A phenylalanine in a loop, ringed by nanobody side chains, sat at the centre of this site on the molybdopterin synthase sulfur carrier subunit from Alphaproteobacteria. The structures and outcomes that follow were all computed, and none was measured in an assay.

Target: MKIIYFSWVRERIGINHEIINLPKDINNIEKLLDFLSHKGSGYKDALSNKKVLKFSVNFEFVDITHKIKNDDEIAIFPPVTGG

Starting nanobody: QVQLVESGGGLVQAGGSLRLSCTASGRTFSNIIIAWFRQAPGKERDRVSAIFWGFDRSWYHDSVKGRFTISRDNAKNTVYLQMNSLKPEDTAVYYCAASAAGGETSGDYEKYWGQGTQVTVSS

Predicted structure:
Amino acid sequence: MKIIYFSWVRERIGINHEIINLPKDINNIEKLLDFLSHKGSGYKDALSNKKVLKFSVNFEFVDITHKIKNDDEIAIFPPVTGG
Amino acid sequence: QVQLVESGGGLVQAGGSLRLSCTASGRTFSNIIIAWFRQAPGKERDRVSAIFWGFDRSWYHDSVKGRFTISRDNAKNTVYLQMNSLKPEDTAVYYCAASAAGGETSGDYEKYWGQGTQVTVSS
């Protein structure tokens, strides 16, 4: 699974993308965020307020309950303020 | 509001090339995915390629990989689809679409469509 981090999400995590092997018990975006949040303080800082984050799966915006697979490409965006 | 205008379609012989343009106007483009779709007569509208506005990453449907290239020019608010080695099965109306991750919740997004441009590939 490839994960891309945008804007202040990227800055807090410290990398702009990574490749992970998705654990089989992680099957939606919310569970993925919980998993990533345990990787470090930057992850926890960036991902703790799940409700304001935006997500894409394979270049389509989705909600936090969207199901995911290990061959998916995920992007995580901060909330957009002003235009 | 985002407005999209496609151009560059036309008639071309098989093996030929065309470059489609999609010019966007309106809101500032952050958290935007731009995609090209195509719809052949009697078929569903299919996604051909997509690109992030804010990250150098693009996607291609397997049927166009190696022949089509999506790119962007941020200064012109324009996305391009370079179509090489065209085949009769590439004949379709090509649509530019923008998906913007706006709104108050993680599930909120808006999708905008251009009017489409016809591409016809003769054998």

Numbering runs sequentially along each chain, with no antibody scheme. That central residue, target Phe59, was flanked by Phe61 and by a hydrophobic patch of Ile4, Phe6, Ala75 and Phe77. The nanobody's CDR2 covered the patch, while CDR3 ran past target Lys54. Every replacement was in the nanobody, and each design was built on and compared with the best design so far.

## Design 1: positions 31 and 58

Carrying Asn31 to Pro and Ser58 to Gly, the nanobody was predicted to attach less firmly. In CDR1, Asn31 had leaned on target Phe77 and hydrogen-bonded to the Pro78 backbone. Proline, which has no donor, made no lasting contact. In CDR2, glycine gave up a faint touch on target Phe59, and neighbouring Arg57 left that ring too. Either replacement could have been responsible.

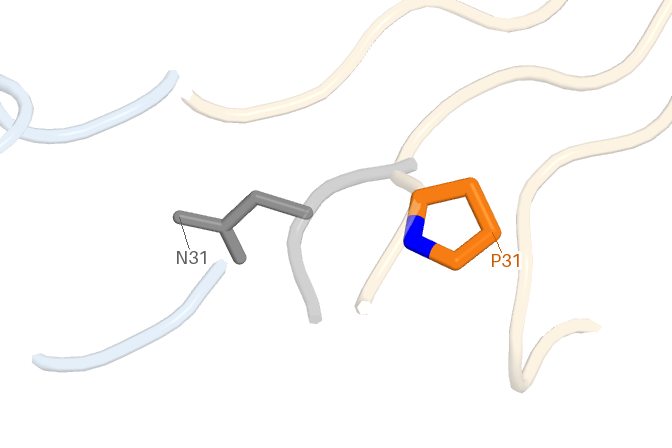
Asn31 to Pro, with the old binder laid onto the new pose, the old side chain gray and the new one orange; no target residue (otherwise blue) is near enough to draw. These views use one predicted model apiece and draw its polar contacts as dashes; only those that persist from model to model count as bonds in the text.

## Design 2: positions 27 and 100

Grafting on Arg27 to Lys and Ala100 to Gly left the predicted grip essentially unchanged. Arg27 in CDR1 had only grazed target Gly83, and lysine made no consistent contact. Position 100 in CDR3 brushed target Phe61 with or without its methyl group. The starting design stayed.

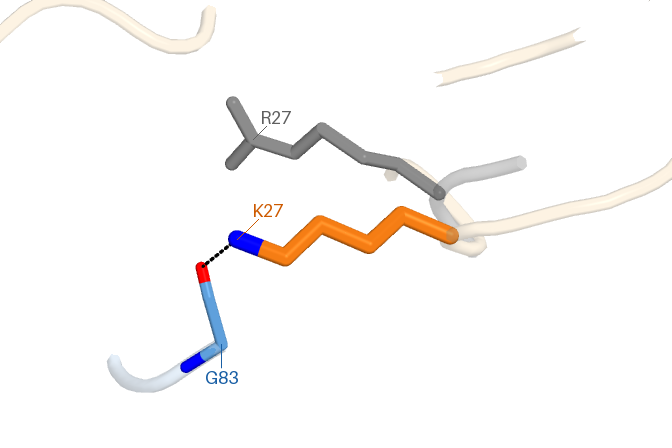
Arg27 to Lys beside target Gly83.

## Design 3: positions 58 and 59

For predicted binding, Ser58 to Ile with Trp59 to Leu was detrimental. Both CDR2 positions still met target Phe59, the isoleucine only faintly. However, nanobody Phe52 shifted off target Ile4 and Ala75 toward Phe61, and framework Arg47 left target Glu60. The broad indole may have supported this arrangement better than leucine could, although the isoleucine may also have disturbed it.

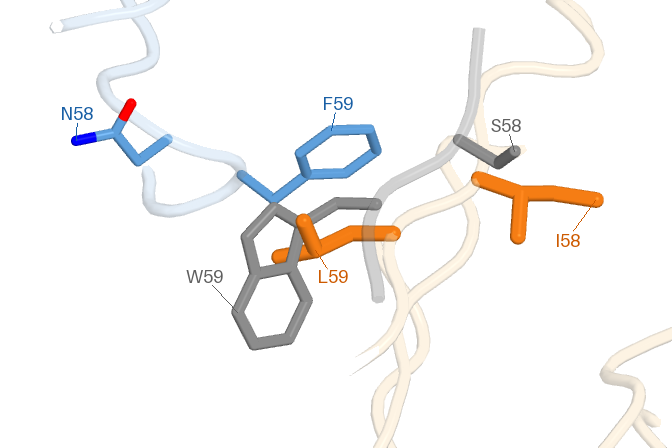
Trp59 to Leu and Ser58 to Ile near target Asn58 and Phe59.

## Design 4: positions 28 and 55

Upon Thr28 to His and Phe55 to Thr, the modelled complex formed about as readily. Position 28 in CDR1 lost only a glancing contact with target Gly83. In CDR2, Phe55 had covered target Ile4, Phe6 and Asn16, whereas threonine reached just Phe6. A large ring seemed dispensable there, but the pair was not kept.

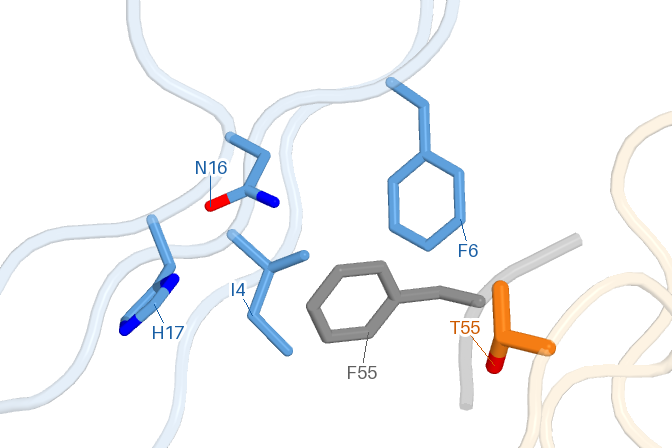
Phe55 to Thr with target Ile4, Phe6, Asn16 and His17.

## Design 5: positions 30 and 103

With Ser30 to Ala and Gly103 to Asp, the nanobody was expected to hold on about as firmly. Alanine in CDR1 dropped a marginal contact with target Val80. Position 103 in CDR3 went from skimming target Lys54 to skimming Val80, and its new carboxylate formed no salt bridge with the lysine. The starting design remained.

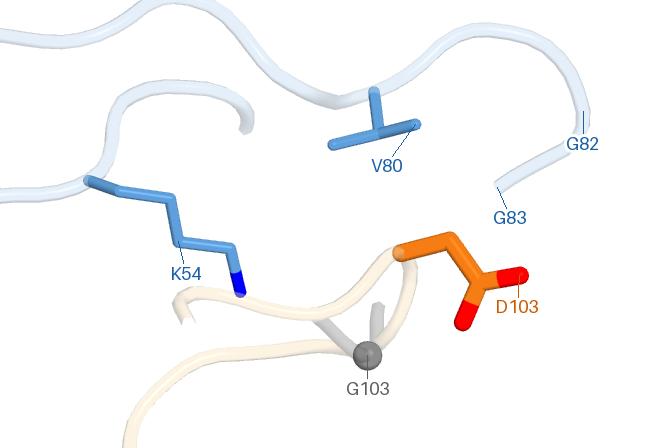
Gly103 to Asp near target Lys54, Val80, Gly82 and Gly83.

## Design 6: positions 33 and 107

Introducing Ile33 to Tyr and Gly107 to Glu greatly loosened the predicted grip. Ile33 in CDR1 had rested against target Phe59 and Phe61, while Gly107 in CDR3 lay just within reach of target Asp63. The new complex could not be placed reliably. Tyrosine may have crowded the rings, or glutamate may have been repelled by the aspartate.

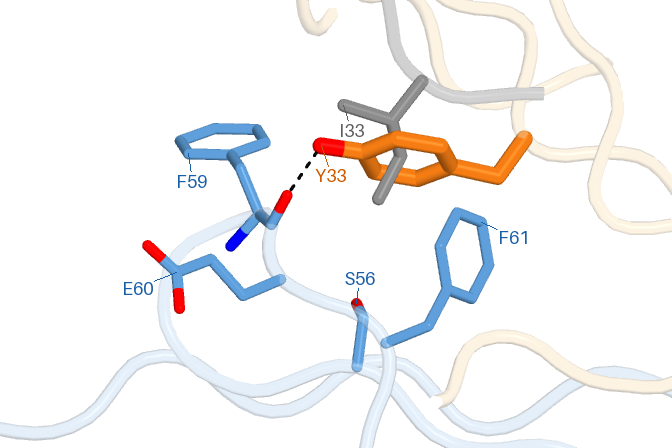
Ile33 to Tyr with target Ser56, Phe59, Glu60 and Phe61.

## Design 7: positions 33 and 101

Ile33 to Arg with Ala101 to Met was severely detrimental to computed binding. Again no trustworthy pose emerged, so I can only reason from the old contacts. Arginine brought a long, charged side chain to the hydrophobic spot beside target Phe59 and Phe61. Methionine added bulk where CDR3's alanine had fitted against target Lys54 and Phe61.

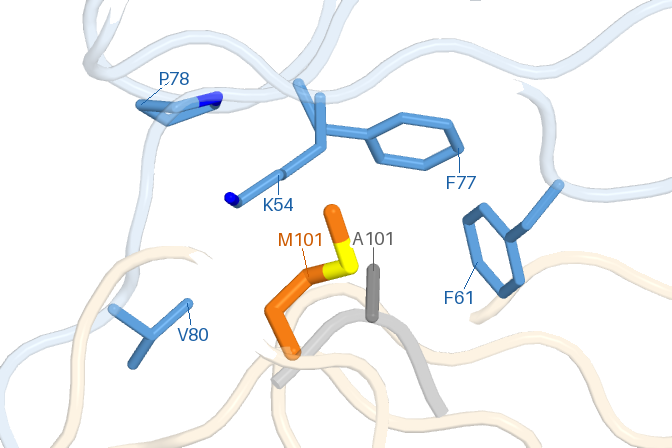
Ala101 to Met among target Lys54, Phe61, Phe77, Pro78 and Val80.

## Design 8: positions 107 and 109

After Gly107 to His and Tyr109 to Gly, the complex was predicted to form roughly as readily. Histidine found no stable partner, and losing the tyrosine removed most of that position's contact with target Phe61. Nanobody Thr105 also lost its backbone hydrogen bond to target Lys54. New salt bridges, from nanobody Asp108 to target Lys54 and from Lys111 to target Glu60, may have compensated. Neither replacement was retained.

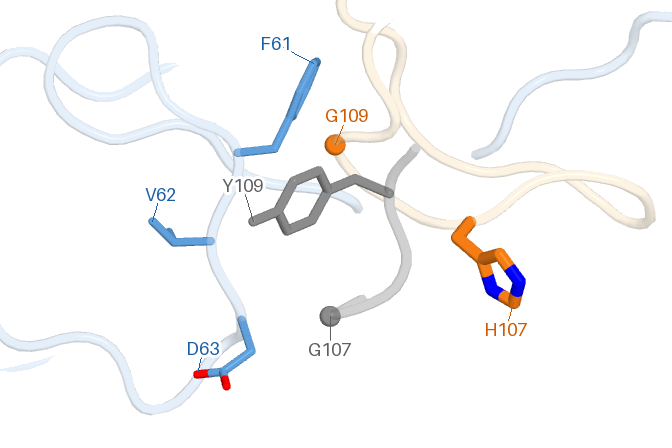
Tyr109 to Gly and Gly107 to His beside target Phe61, Val62 and Asp63.

## Design 9: positions 33 and 103

Bearing Ile33 to Leu and Gly103 to Asn, the nanobody was predicted to attach less firmly. Its pose was too uncertain to read contacts from. Since position 103 had accepted aspartate, I would suspect the leucine. It is as hydrophobic as isoleucine but branches farther from the backbone, so shape may matter against target Phe59 and Phe61.

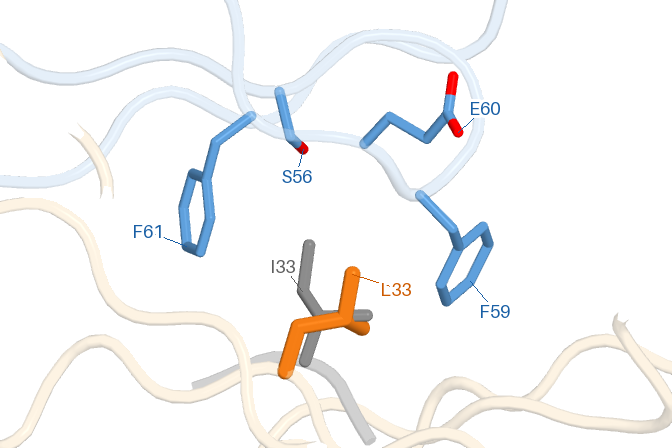
Ile33 to Leu with target Ser56, Phe59, Glu60 and Phe61.

## Design 10: positions 52 and 55

Putting in Phe52 to Asn and Phe55 to Ala sharply weakened the modelled grip. Phe52 in CDR2 had nestled among target Ile4, Phe6, Phe59, Ala75 and Phe77, with nanobody Phe55 covering the patch's edge. Without both rings, no dependable pose was found. Position 55 had tolerated threonine, so the likelier cause was a small, polar asparagine in that hydrophobic hollow.

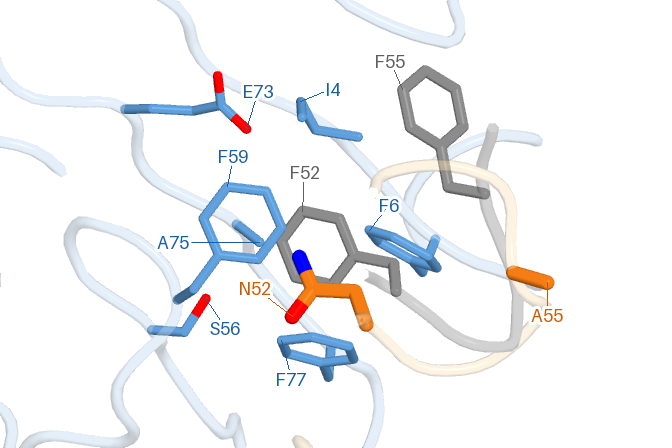
Phe52 to Asn and Phe55 to Ala over target Ile4, Phe6, Phe59, Ala75 and Phe77.

## Design 11: positions 52 and 102

As far as predicted binding went, Phe52 to Tyr with Gly102 to Ser was beneficial. Tyrosine preserved the ring's hydrophobic contacts and added a hydrogen bond to target Ser56. Ser102 kept glycine's backbone hydrogen bond to target Lys54, and farther along CDR3, Ser106 gained one to the target Ile64 backbone. The tyrosine hydroxyl is an appealing explanation, but it was not tested alone. This became the best design so far.

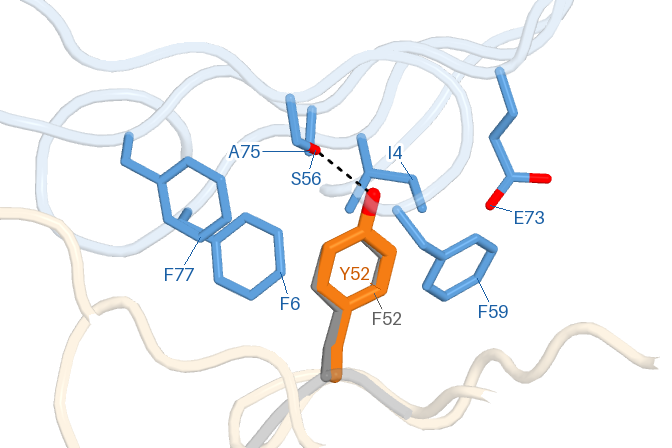
Phe52 to Tyr among target Ile4, Phe6, Ser56, Phe59, Glu73, Ala75 and Phe77.

## Design 12: positions 33 and 59

Upon Ile33 to His and Trp59 to Tyr, the computed complex formed less readily. Both new rings met target Phe59, and the histidine also kept contact with Phe61 and hydrogen-bonded to Ser56. Nanobody Tyr52 switched its hydrogen bond from target Ser56 to Glu73 and lost Phe77. Histidine may have displaced it, though the smaller ring at 59 could share the blame.

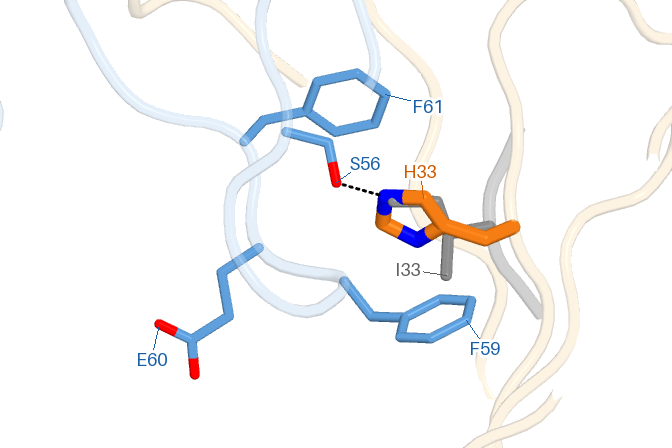
Ile33 to His with target Ser56, Phe59, Glu60 and Phe61.

## Design 13: positions 54 and 101

Carrying Gly54 to Asp and Ala101 to Pro, the nanobody was predicted to attach more firmly. In CDR2, aspartate lay against target Phe6, which glycine had scarcely reached. Proline kept alanine's contacts with target Lys54 and Phe61, added Val80, and may have stiffened CDR3. Nanobody Asn31 gained a hydrogen bond to target Ser7, while Tyr52 exchanged target Ser56 for Glu73. Both replacements joined Tyr52 and Ser102 in the best design so far.

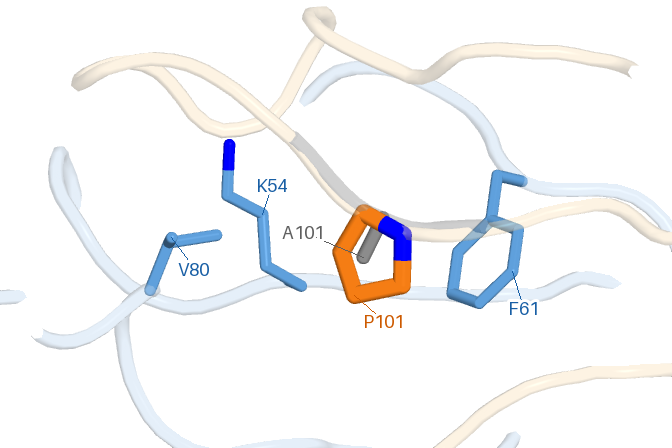
Ala101 to Pro against target Lys54, Phe61 and Val80.

## Design 14: positions 55 and 104

Adding Phe55 to Tyr and Glu104 to Ser left the expected grip much as it was. Tyrosine stayed on target Ile4, Phe6 and His17, losing Asn16 but hydrogen-bonding to the histidine. At this edge, the bond may have offered little over one to water. Position 104 in CDR3 still only skirted target Lys51, Val52 and Lys54. Design 13 stood.

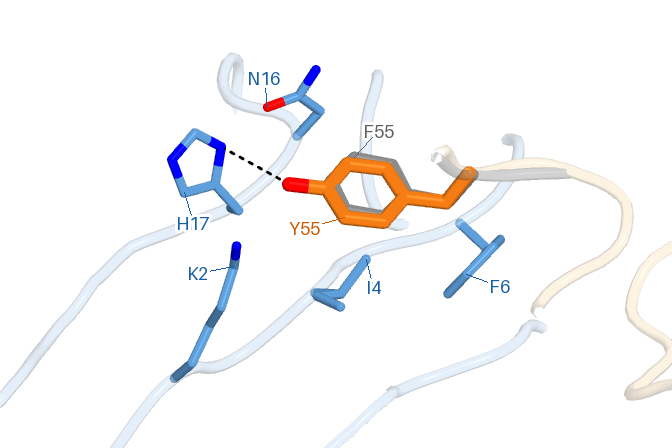
Phe55 to Tyr near target Lys2, Ile4, Phe6, Asn16 and His17.

## Design 15: positions 55 and 102

In terms of modelled binding, Phe55 to Ser with Ser102 to Tyr was detrimental. Ser55 retained only target Phe6, and Tyr102 kept the backbone bond to target Lys54 without finding a partner for its ring. Nanobody Tyr52 lost target Ile4, and Asn31 lost its bond to target Ser7. Threonine at 55 had been tolerated in an earlier background, so the smaller side chain alone may not explain this.

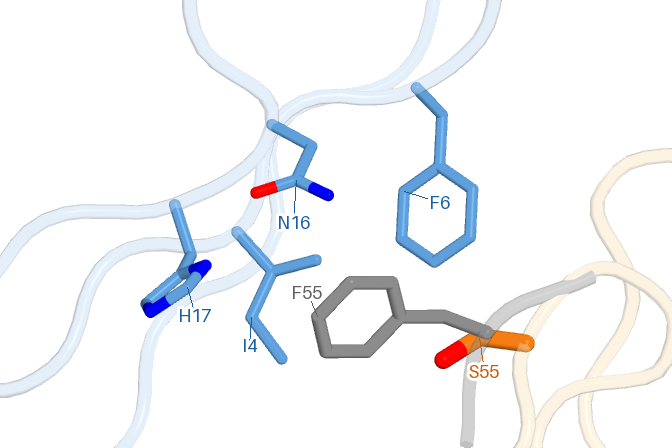
Phe55 to Ser with target Ile4, Phe6, Asn16 and His17.

## Design 16: positions 55 and 105

Following Phe55 to Tyr and Thr105 to Pro, the complex was predicted to form less readily. Tyr55 again hydrogen-bonded to target His17, as in the neutral design 14, which points toward the proline. Lacking an amide hydrogen and restricting the backbone, it may have distorted CDR3. Positions 105 and 103 both lost backbone bonds to target Lys54, and Ser106 came off target Phe55.

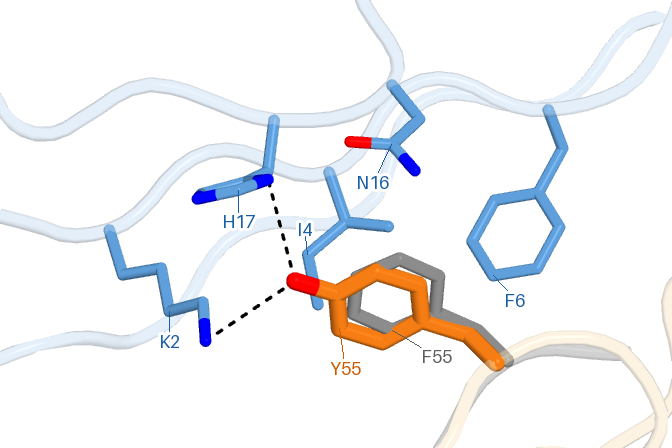
Phe55 to Tyr alongside target Lys2, Ile4, Phe6, Asn16 and His17.

## Design 17: positions 101 and 106

With Pro101 to Asn and Ser106 to Gly, the nanobody was expected to attach far less firmly. Asparagine still met target Lys54 and Val80 but lost Phe61. Glycine kept the backbone bond to target Lys51, yet gave up serine's contacts with target Phe55 and Asp63 and its hydrogen bond to Ile64. Both replacements probably also made CDR3 more flexible.

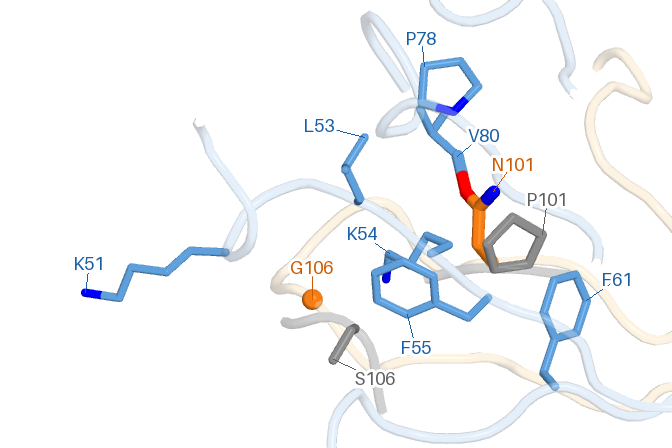
Ser106 to Gly and Pro101 to Asn near target Lys51, Lys54, Phe55, Phe61 and Val80.

## What this target wants

Design 13 was the best overall, with predicted binding far stronger than at the start and a confidently modelled interface. It carried Phe52 to Tyr, Gly54 to Asp, Ala101 to Pro and Gly102 to Ser.

Final nanobody: QVQLVESGGGLVQAGGSLRLSCTASGRTFSNIIIAWFRQAPGKERDRVSAIYWDFDRSWYHDSVKGRFTISRDNAKNTVYLQMNSLKPEDTAVYYCAASAPSGETSGDYEKYWGQGTQVTVSS

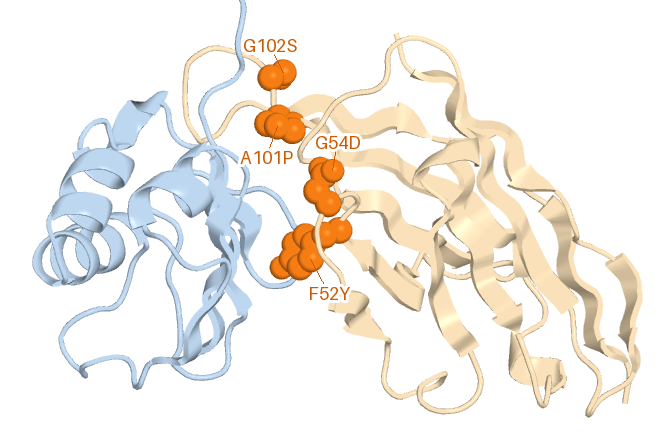
The final complex, with the target pale blue, the nanobody pale orange and side chains that differ from the start as orange spheres.

Since replacements came in pairs, individual preferences are inferences. The predictions favor an aromatic ring at nanobody position 52, with tyrosine filling the hydrophobic patch while reaching a polar partner. They favor Ile33 against target Phe59 and Phe61, Trp59 beside the same Phe59, and Asn31 donating a hydrogen bond nearby. Asp54 fitted against target Phe6, while position 55 was more permissive.

In CDR3, the predictions favor a compact, nonpolar proline at 101, serines at 102 and 106, and a backbone able to hydrogen-bond to target Lys54. Changes at nanobody positions 27, 28, 30, 100 and 104 made little difference. They argue against replacing Ile33, removing the ring at 52, shrinking Trp59, placing proline at 31 or 105, or stripping CDR3 of its contacts at 101 and 106.